# Interface mutations in a nanobody against an Aquibacillus thioredoxin family protein

The starting design was a 125-residue nanobody (VHH), modelled with its CDR2 and CDR3 loops against a thioredoxin family protein from Aquibacillus. All structures and binding outcomes described here were computational estimates, not measurements. Residues are numbered sequentially along each chain rather than by an antibody scheme.

Target sequence: MREINVTQFEQVANQSLVFIFVHTPFCGTCKLARKMLETLEEVNDNYHFLTLNGAIAPTLLQQLKIKSVPCLLIIANGQVEQKIYSFESVTNIYHHLQSFTR

Starting nanobody: QVQLVESGGGSVQAGGSLRLSCAASGSTLSTYAIGWFRQAPGKEREGVAALNGGTGEAYYADSVKGRFTVSLDNAKNTVYLQMNSLKPEDTALYYCAAVDLLSLKFDTADDYDYWGQGTQVTVSA

Co-folded model of the target and the binder:
Amino acid sequence: MREINVTQFEQVANQSLVFIFVHTPFCGTCKLARKMLETLEEVNDNYHFLTLNGAIAPTLLQQLKIKSVPCLLIIANGQVEQKIYSFESVTNIYHHLQSFTR
Amino acid sequence: QVQLVESGGGSVQAGGSLRLSCAASGSTLSTYAIGWFRQAPGKEREGVAALNGGTGEAYYADSVKGRFTVSLDNAKNTVYLQMNSLKPEDTALYYCAAVDLLSLKFDTADDYDYWGQGTQVTVSA
């Protein structure tokens, strides 16, 4: 998964569909969530995740009203469609994302 | 280039406190992420805390959250690690590390470019 900065976030957020995983340093639950998203990328070529380190983008996280990390942002046509805070399983994440990739 | 020198290590009984210092020279820390790492004998080096030098935001490993506090004194160009309620499990060689914030990553030891020599902390039961 590719790490992006705030400028790159602004560039990709206008795409038709983008998935951005938000994390912070030393977050144990973020490490687990990252592994689940990496697994989903490995098993399904339709999913590609970008990553954003909240420690370099505190103002952006505040503007997006991100309550906690880990958070998966689903952005379509410049709009945040969903924020996912629960990373229960690869299957659970896949079921959440299916409606956006069809 | 930034050079880092740790100090403040020592021996203390469980429940005690220590304050580590990381004095920086060669550059101001405002464009760096500053991390504290520790390595116990026979274990891998692990992240303890990190601080964004520009914003002052701090991040902690779960094992130290609520007991350790990281802070930056811009006038002294020095980062502190206040360690309270110390446990024998906190016994380790503690390192200060820095990396340019433009690197975007500061989650693991491999992400950091500049390192101090380390300072020993020993917590007895």

In CDR2, Tyr59 lay against target Thr24, Pro25 and Ala55, and Asn52 formed a hydrogen bond to the backbone of that alanine. Nanobody Ala50 and framework residue Phe37 met the target's loop residue Phe26. In CDR3, Leu104 spanned target Glu3, Ile4, Asn5 and the helical Ile56, while its backbone hydrogen-bonded to target Asn53. Beside it, Lys105 touched target Glu3, and Phe106 rested on target Pro25, Ala55 and Ile56.

Each variant was compared with its parent, the best design up to that point.

## L104V and F106Y

Together, L104V and F106Y were predicted to destabilize the complex greatly. The mutations shortened the CDR3 side chain at the target's N-terminal loop and added a hydroxyl to the ring facing target Pro25, Ala55 and Ile56. Burying a polar group there could be costly, but the variant could not be placed reliably on the target, so the cause remained uncertain. The starting design stayed the parent.

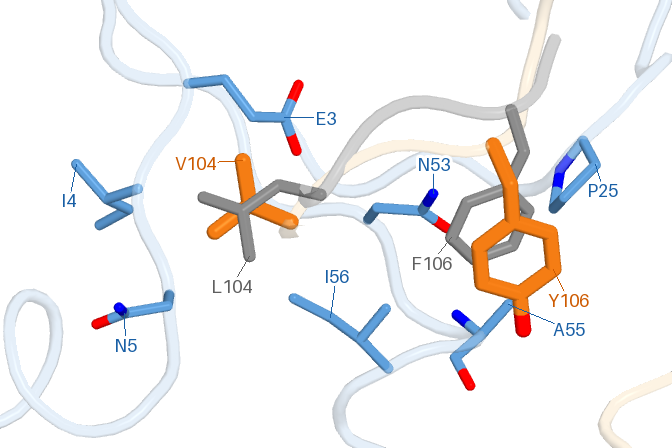
L104V and F106Y, with old side chains in gray, new ones in orange and target residues, including Asn5, Pro25 and Ile56, in blue. The close-ups each come from a single predicted structure, whose polar contacts are dashed; the text follows the consensus of the predictions, so the two can differ.

## Y59F and L104V

Pairing Y59F with L104V was predicted to stabilize the complex, and both mutations were carried forward. Phe59 retained the contacts with target Thr24, Pro25 and Ala55, suggesting that the hydroxyl was dispensable. Val104 gave up target Glu3 and Ile4 but kept Asn5, Ile56 and the backbone hydrogen bond to Asn53. Nearby, Phe106 gained contact with target Asn53, and Asp107 with target Pro25. Neither mutation could be credited alone, although the tolerance of valine here cast suspicion on F106Y in the previous variant.

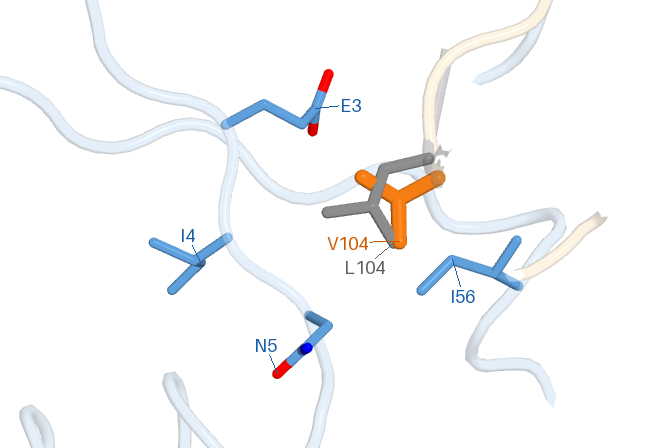
L104V beside target Glu3, Ile4, Asn5 and Ile56.

## V104P

A large destabilization was predicted for V104P, and the parent was retained. Pro104 kept the backbone hydrogen bond to target Asn53 but exchanged packing against Asn5 and Ile56 for contact with Glu3. Nanobody Phe106 also parted from target Asn53. Proline restricts the backbone, and with this parent's neighbouring residues it may have held CDR3 in a less suitable shape.

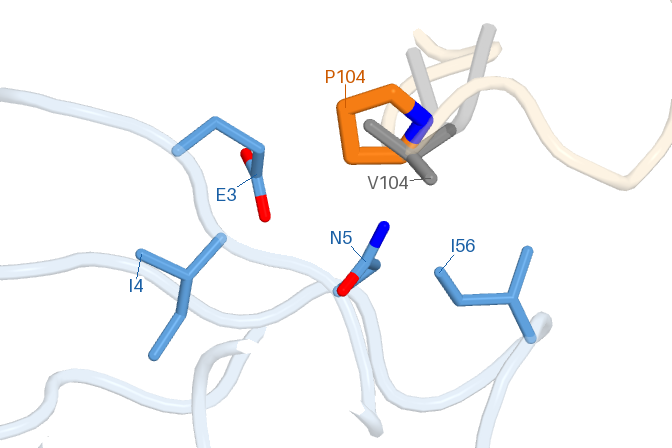
V104P with target Glu3, Ile4, Asn5 and Ile56.

## A50I and V104P

The combination of A50I and V104P was predicted to destabilize the complex severely and was not kept. The larger Ile50 reached target Pro25 as well as Phe26, whose ring gained nanobody Phe59 and Ala61 as partners and lost Phe37. Pro104 touched target Glu3 and Ile4 but made none of the valine's contacts. Nanobody Asp107 switched its hydrogen bond from the backbone of target Phe26 to Asn53. The added packing apparently did not offset the changes in CDR3.

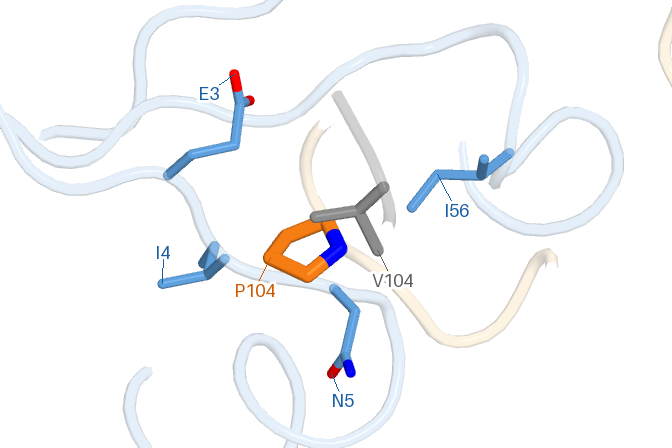
The V104P mutation of this pair, near target Glu3, Ile4, Asn5 and Ile56.

## V104G

V104G was predicted to leave the complex far less stable, so valine stayed. Glycine removed the side chain that had met target Asn5 and Ile56, and no dependable binding arrangement emerged. Lost packing and a more flexible loop were both plausible causes.

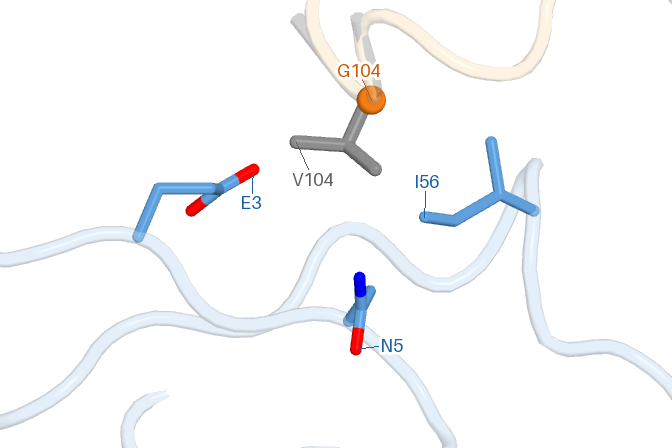
V104G alongside target Glu3, Asn5 and Ile56.

## F106M

With F106M, the prediction was a less stable complex, and the parent was unchanged. Methionine preserved the contacts with target Pro25 and Ala55 but not those with Asn53 and Ile56, and framework Phe37 separated from target Phe26. A flexible, unbranched chain may have fitted poorly against target Ile56 despite being hydrophobic.

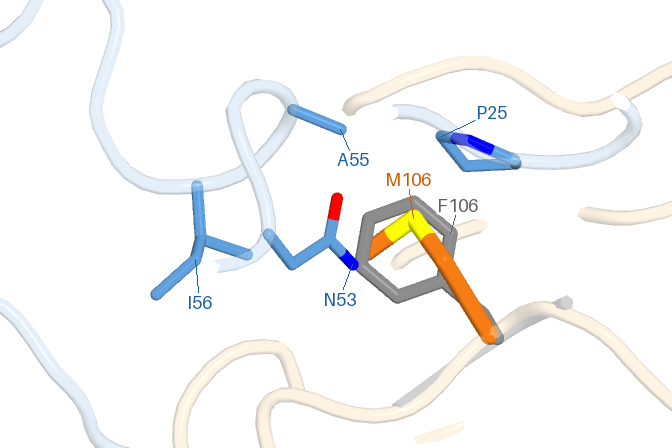
F106M among target Pro25, Asn53, Ala55 and Ile56.

## A50I and F106I

A50I combined with F106I was predicted to stabilize the complex, making this variant the new parent. Ile50 again covered target Pro25 and Phe26, and nanobody Phe59 and Ala61 replaced Phe37 against the latter. Of the target residues that the ring at position 106 had touched, Ile106 kept only Ile56. Val104 gained target Ile4 while losing Ile56 and its backbone hydrogen bond to Asn53. Closer enclosure of target Phe26 may have outweighed these losses, but the contributions of the two mutations were not separated.

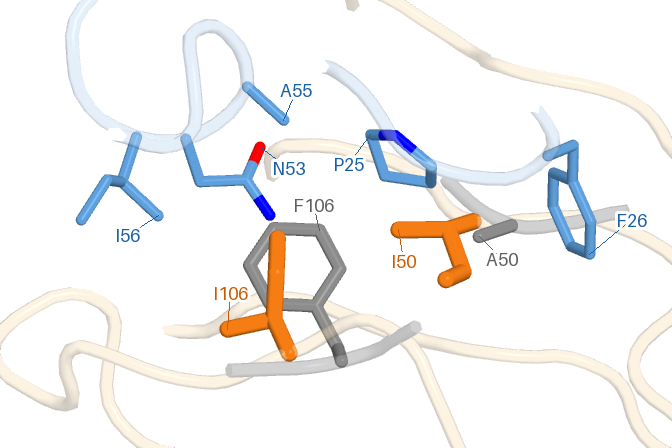
A50I and F106I with target Pro25, Phe26, Asn53, Ala55 and Ile56.

## T55V

The CDR2 mutation T55V brought a predicted stabilization and was adopted. Threonine had only grazed target Pro58, whereas valine packed against it. Exchanging a hydroxyl for a methyl group preserves the branched shape and probably suited the nonpolar proline ring. In CDR3, Leu101 also came into contact with target Ile56, and Ile106 with target Ala55.

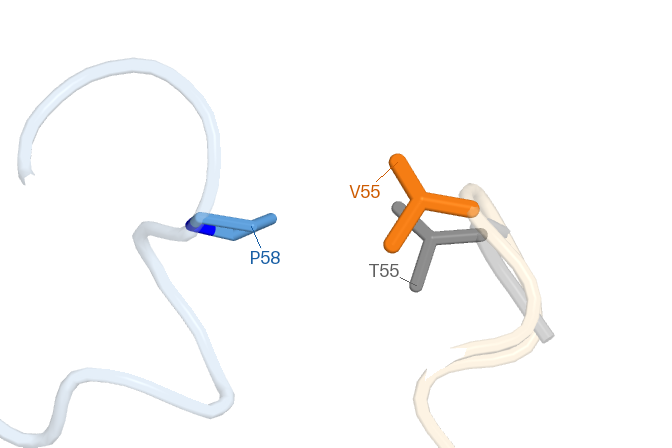
T55V next to target Pro58.

## L101P and L102D

Introducing L101P and L102D was predicted to destabilize the complex strongly, and both leucines were retained. Leu101 had rested on target Ile56, but Pro101 made no consistent contact, and nanobody Val104 met that residue instead. Asp102, like the leucine before it, only brushed target Asn5. Lost hydrophobic packing was a likely contributor, although backbone restriction or the new charge could also have mattered.

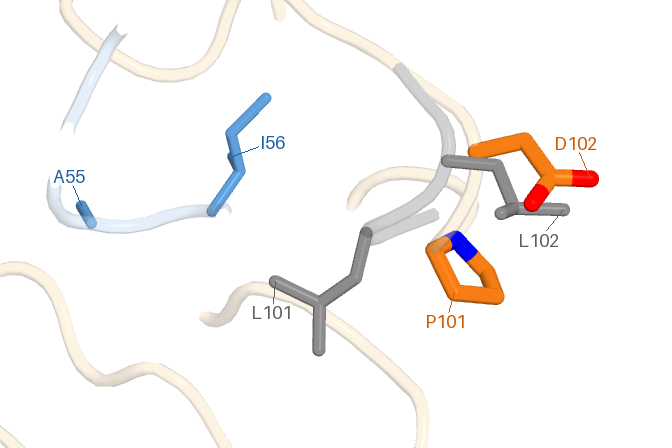
L101P and L102D, shown with target Ala55 and Ile56.

## N52W and L101K

The variant carrying N52W and L101K had a far lower predicted stability and was dropped. Trp52 lay against target Ile56 and lacked the asparagine's hydrogen bond to the target Ala55 backbone, while Lys101 found no lasting partner. Nanobody Val55 lost target Pro58, Ile106 lost target Ala55, and Val104 shifted from target Ile4 to Ile56. Added bulk and charge together appeared to disturb packing along the target helix.

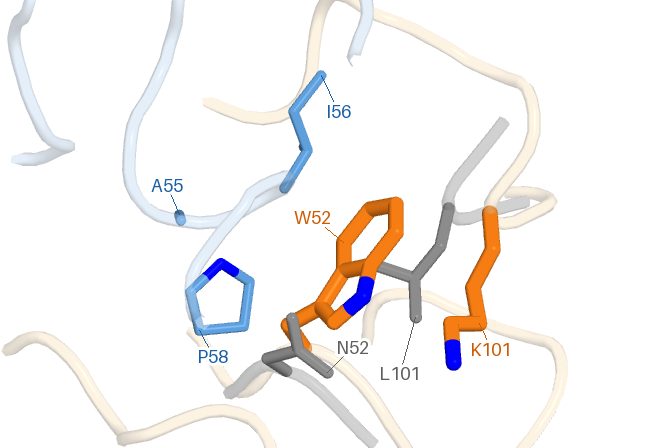
N52W and L101K near target Ala55, Ile56 and Pro58.

## I50T

I50T was predicted to destabilize the complex, leaving isoleucine in place. The smaller, more polar threonine still touched target Pro25 but no longer reached Phe26, which supported a role for hydrophobic bulk at position 50. CDR3 also adjusted: Lys105 met target Glu3, and Ile106 moved from target Ala55 to Asn53. Nanobody Asp107 left target Pro25 and approached Glu3, a potentially repulsive pairing of negative charges.

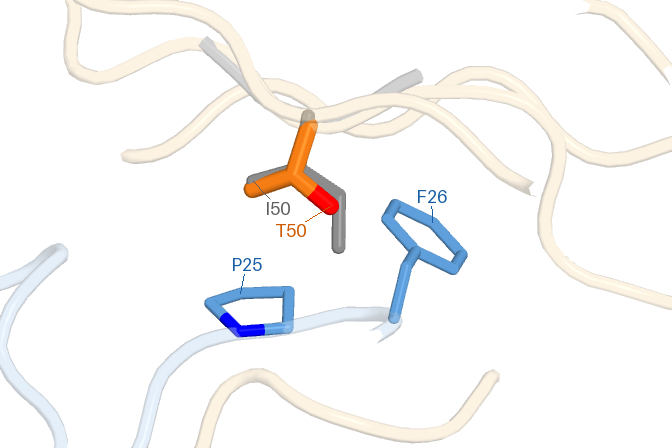
I50T beside target Pro25 and Phe26.

## L101A

On its own, L101A caused a large predicted destabilization and was not carried forward. Alanine scarcely reached target Ile56, and a new contact between that residue and nanobody Val104 apparently did not compensate. Because this mutation added neither a charge nor a proline, it pointed more directly to the value of the leucine side chain.

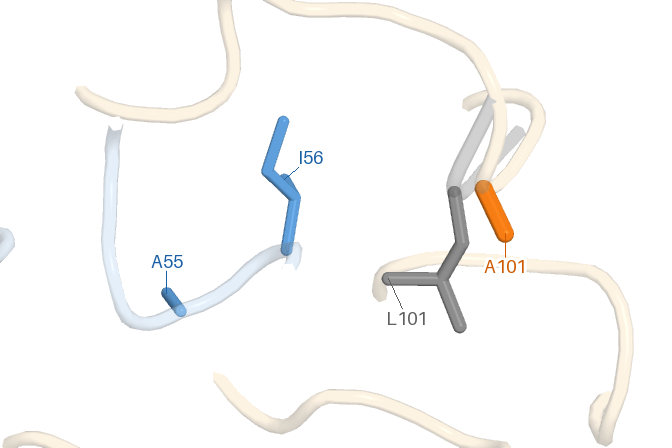
L101A with target Ala55 and Ile56.

## F59Y

The reversion F59Y left predicted stability essentially unchanged, and the parent kept phenylalanine. Both rings covered target Thr24, Pro25, Phe26 and Ala55. The hydroxyl therefore seemed to matter little, hinting that the earlier gain from Y59F and L104V owed more to the valine, although the surrounding sequence had since changed.

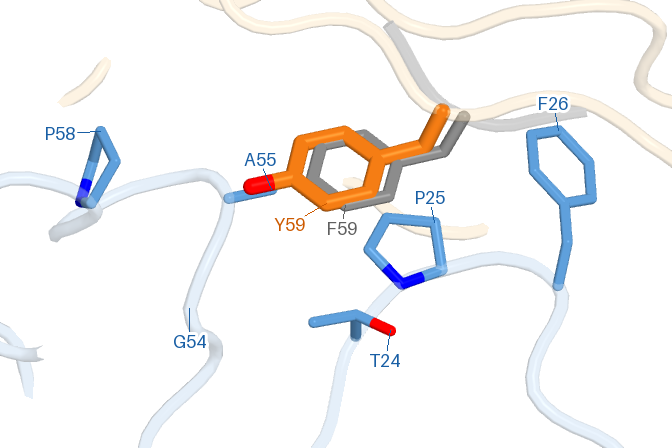
F59Y and nearby target residues, including Thr24, Pro25, Phe26 and Ala55.

## V104P

Made in the parent containing Ile50, Val55 and Ile106, V104P was predicted to stabilize the complex and was carried forward. Proline matched the valine's contacts with target Glu3, Ile4 and Asn5, and neighbouring Lys105 gained contact with target Glu3.

The same mutation had been strongly unfavorable when Val104 lay against target Asn5 and Ile56. Here the valine already sat along the target's N-terminal loop, so proline may have reinforced a conformation that CDR3 had already adopted. Ile50 alone was unlikely to explain the reversal, since it had accompanied proline in an unfavorable variant.

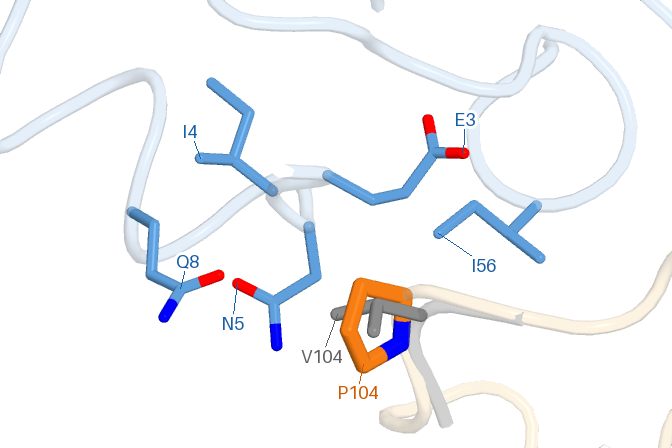
V104P with target Glu3, Ile4, Asn5, Gln8 and Ile56.

## K105R

K105R was predicted neither to stabilize nor to destabilize the complex appreciably, so lysine remained. Both side chains lay against target Glu3. Each is long and positively charged, which probably made them interchangeable beside this acidic residue.

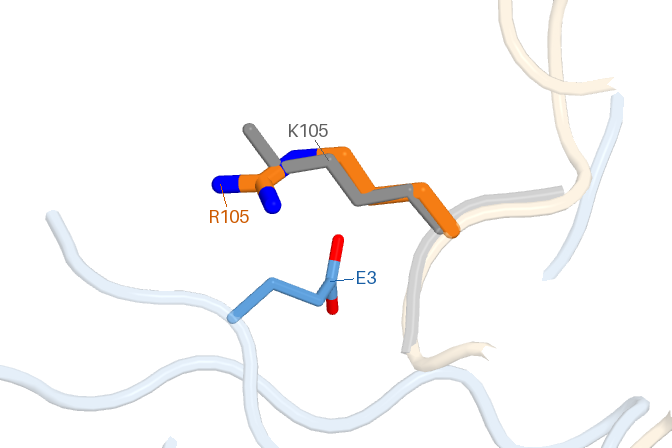
K105R next to target Glu3.

## F59M and I106H

For F59M with I106H, a severe destabilization was predicted, and neither mutation was kept. The pair removed the aromatic ring covering target Thr24, Pro25, Phe26 and Ala55 and put a polar imidazole where isoleucine had met target Ile56. No reliable placement of the nanobody was obtained, so contacts could not show which change was responsible.

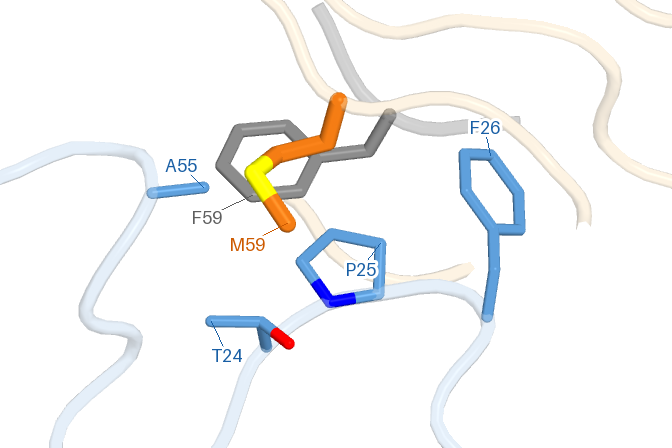
F59M with target Thr24, Pro25, Phe26 and Ala55.

## The final design and the target's preferences

The best design overall carried A50I, T55V, Y59F, L104P and F106I relative to the start. Its complex was predicted to be far more stable, and its interface was modelled with confidence.

Final nanobody: QVQLVESGGGSVQAGGSLRLSCAASGSTLSTYAIGWFRQAPGKEREGVAILNGGVGEAFYADSVKGRFTVSLDNAKNTVYLQMNSLKPEDTALYYCAAVDLLSPKIDTADDYDYWGQGTQVTVSA

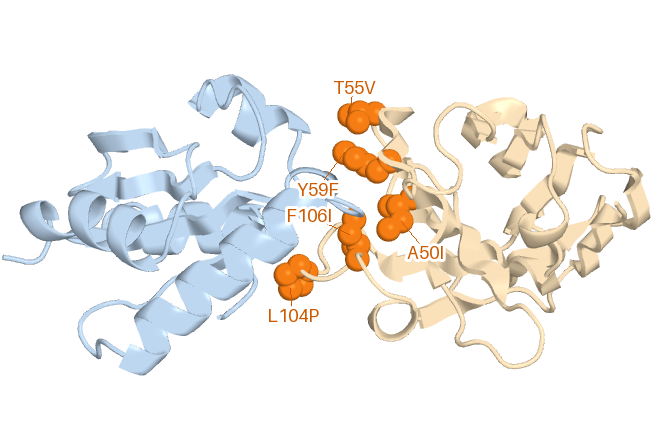
The whole final complex, with the target in pale blue, the nanobody in pale orange and side chains that differ from the start as orange spheres.

The predictions favored largely hydrophobic coverage of two target patches. At the loop containing target Pro25 and Phe26, they preferred isoleucine at nanobody position 50 and accepted either phenylalanine or tyrosine at 59. At the helix bearing target Ala55, Ile56 and Pro58, they favored the branched aliphatic side chains of nanobody Val55, Leu101 and Ile106. Hydrogen bonds complemented this packing in the final model, linking Asn52 to the backbone of target Ala55, the Leu102 backbone to target Asn5, and Asp107 to target Asn53. At the target's N-terminal loop, lysine and arginine served about equally at nanobody position 105, while proline at 104 was favored only once Ile50, Val55 and Ile106 were present.

The predictions argued against trimming nanobody Leu101, and against threonine at 50, glycine at 104 or methionine at 106. Polar rings at 106, tryptophan at 52, methionine at 59, proline or lysine at 101 and aspartate at 102 also appeared in strongly disfavored variants, though only in pairs that left their individual effects unresolved.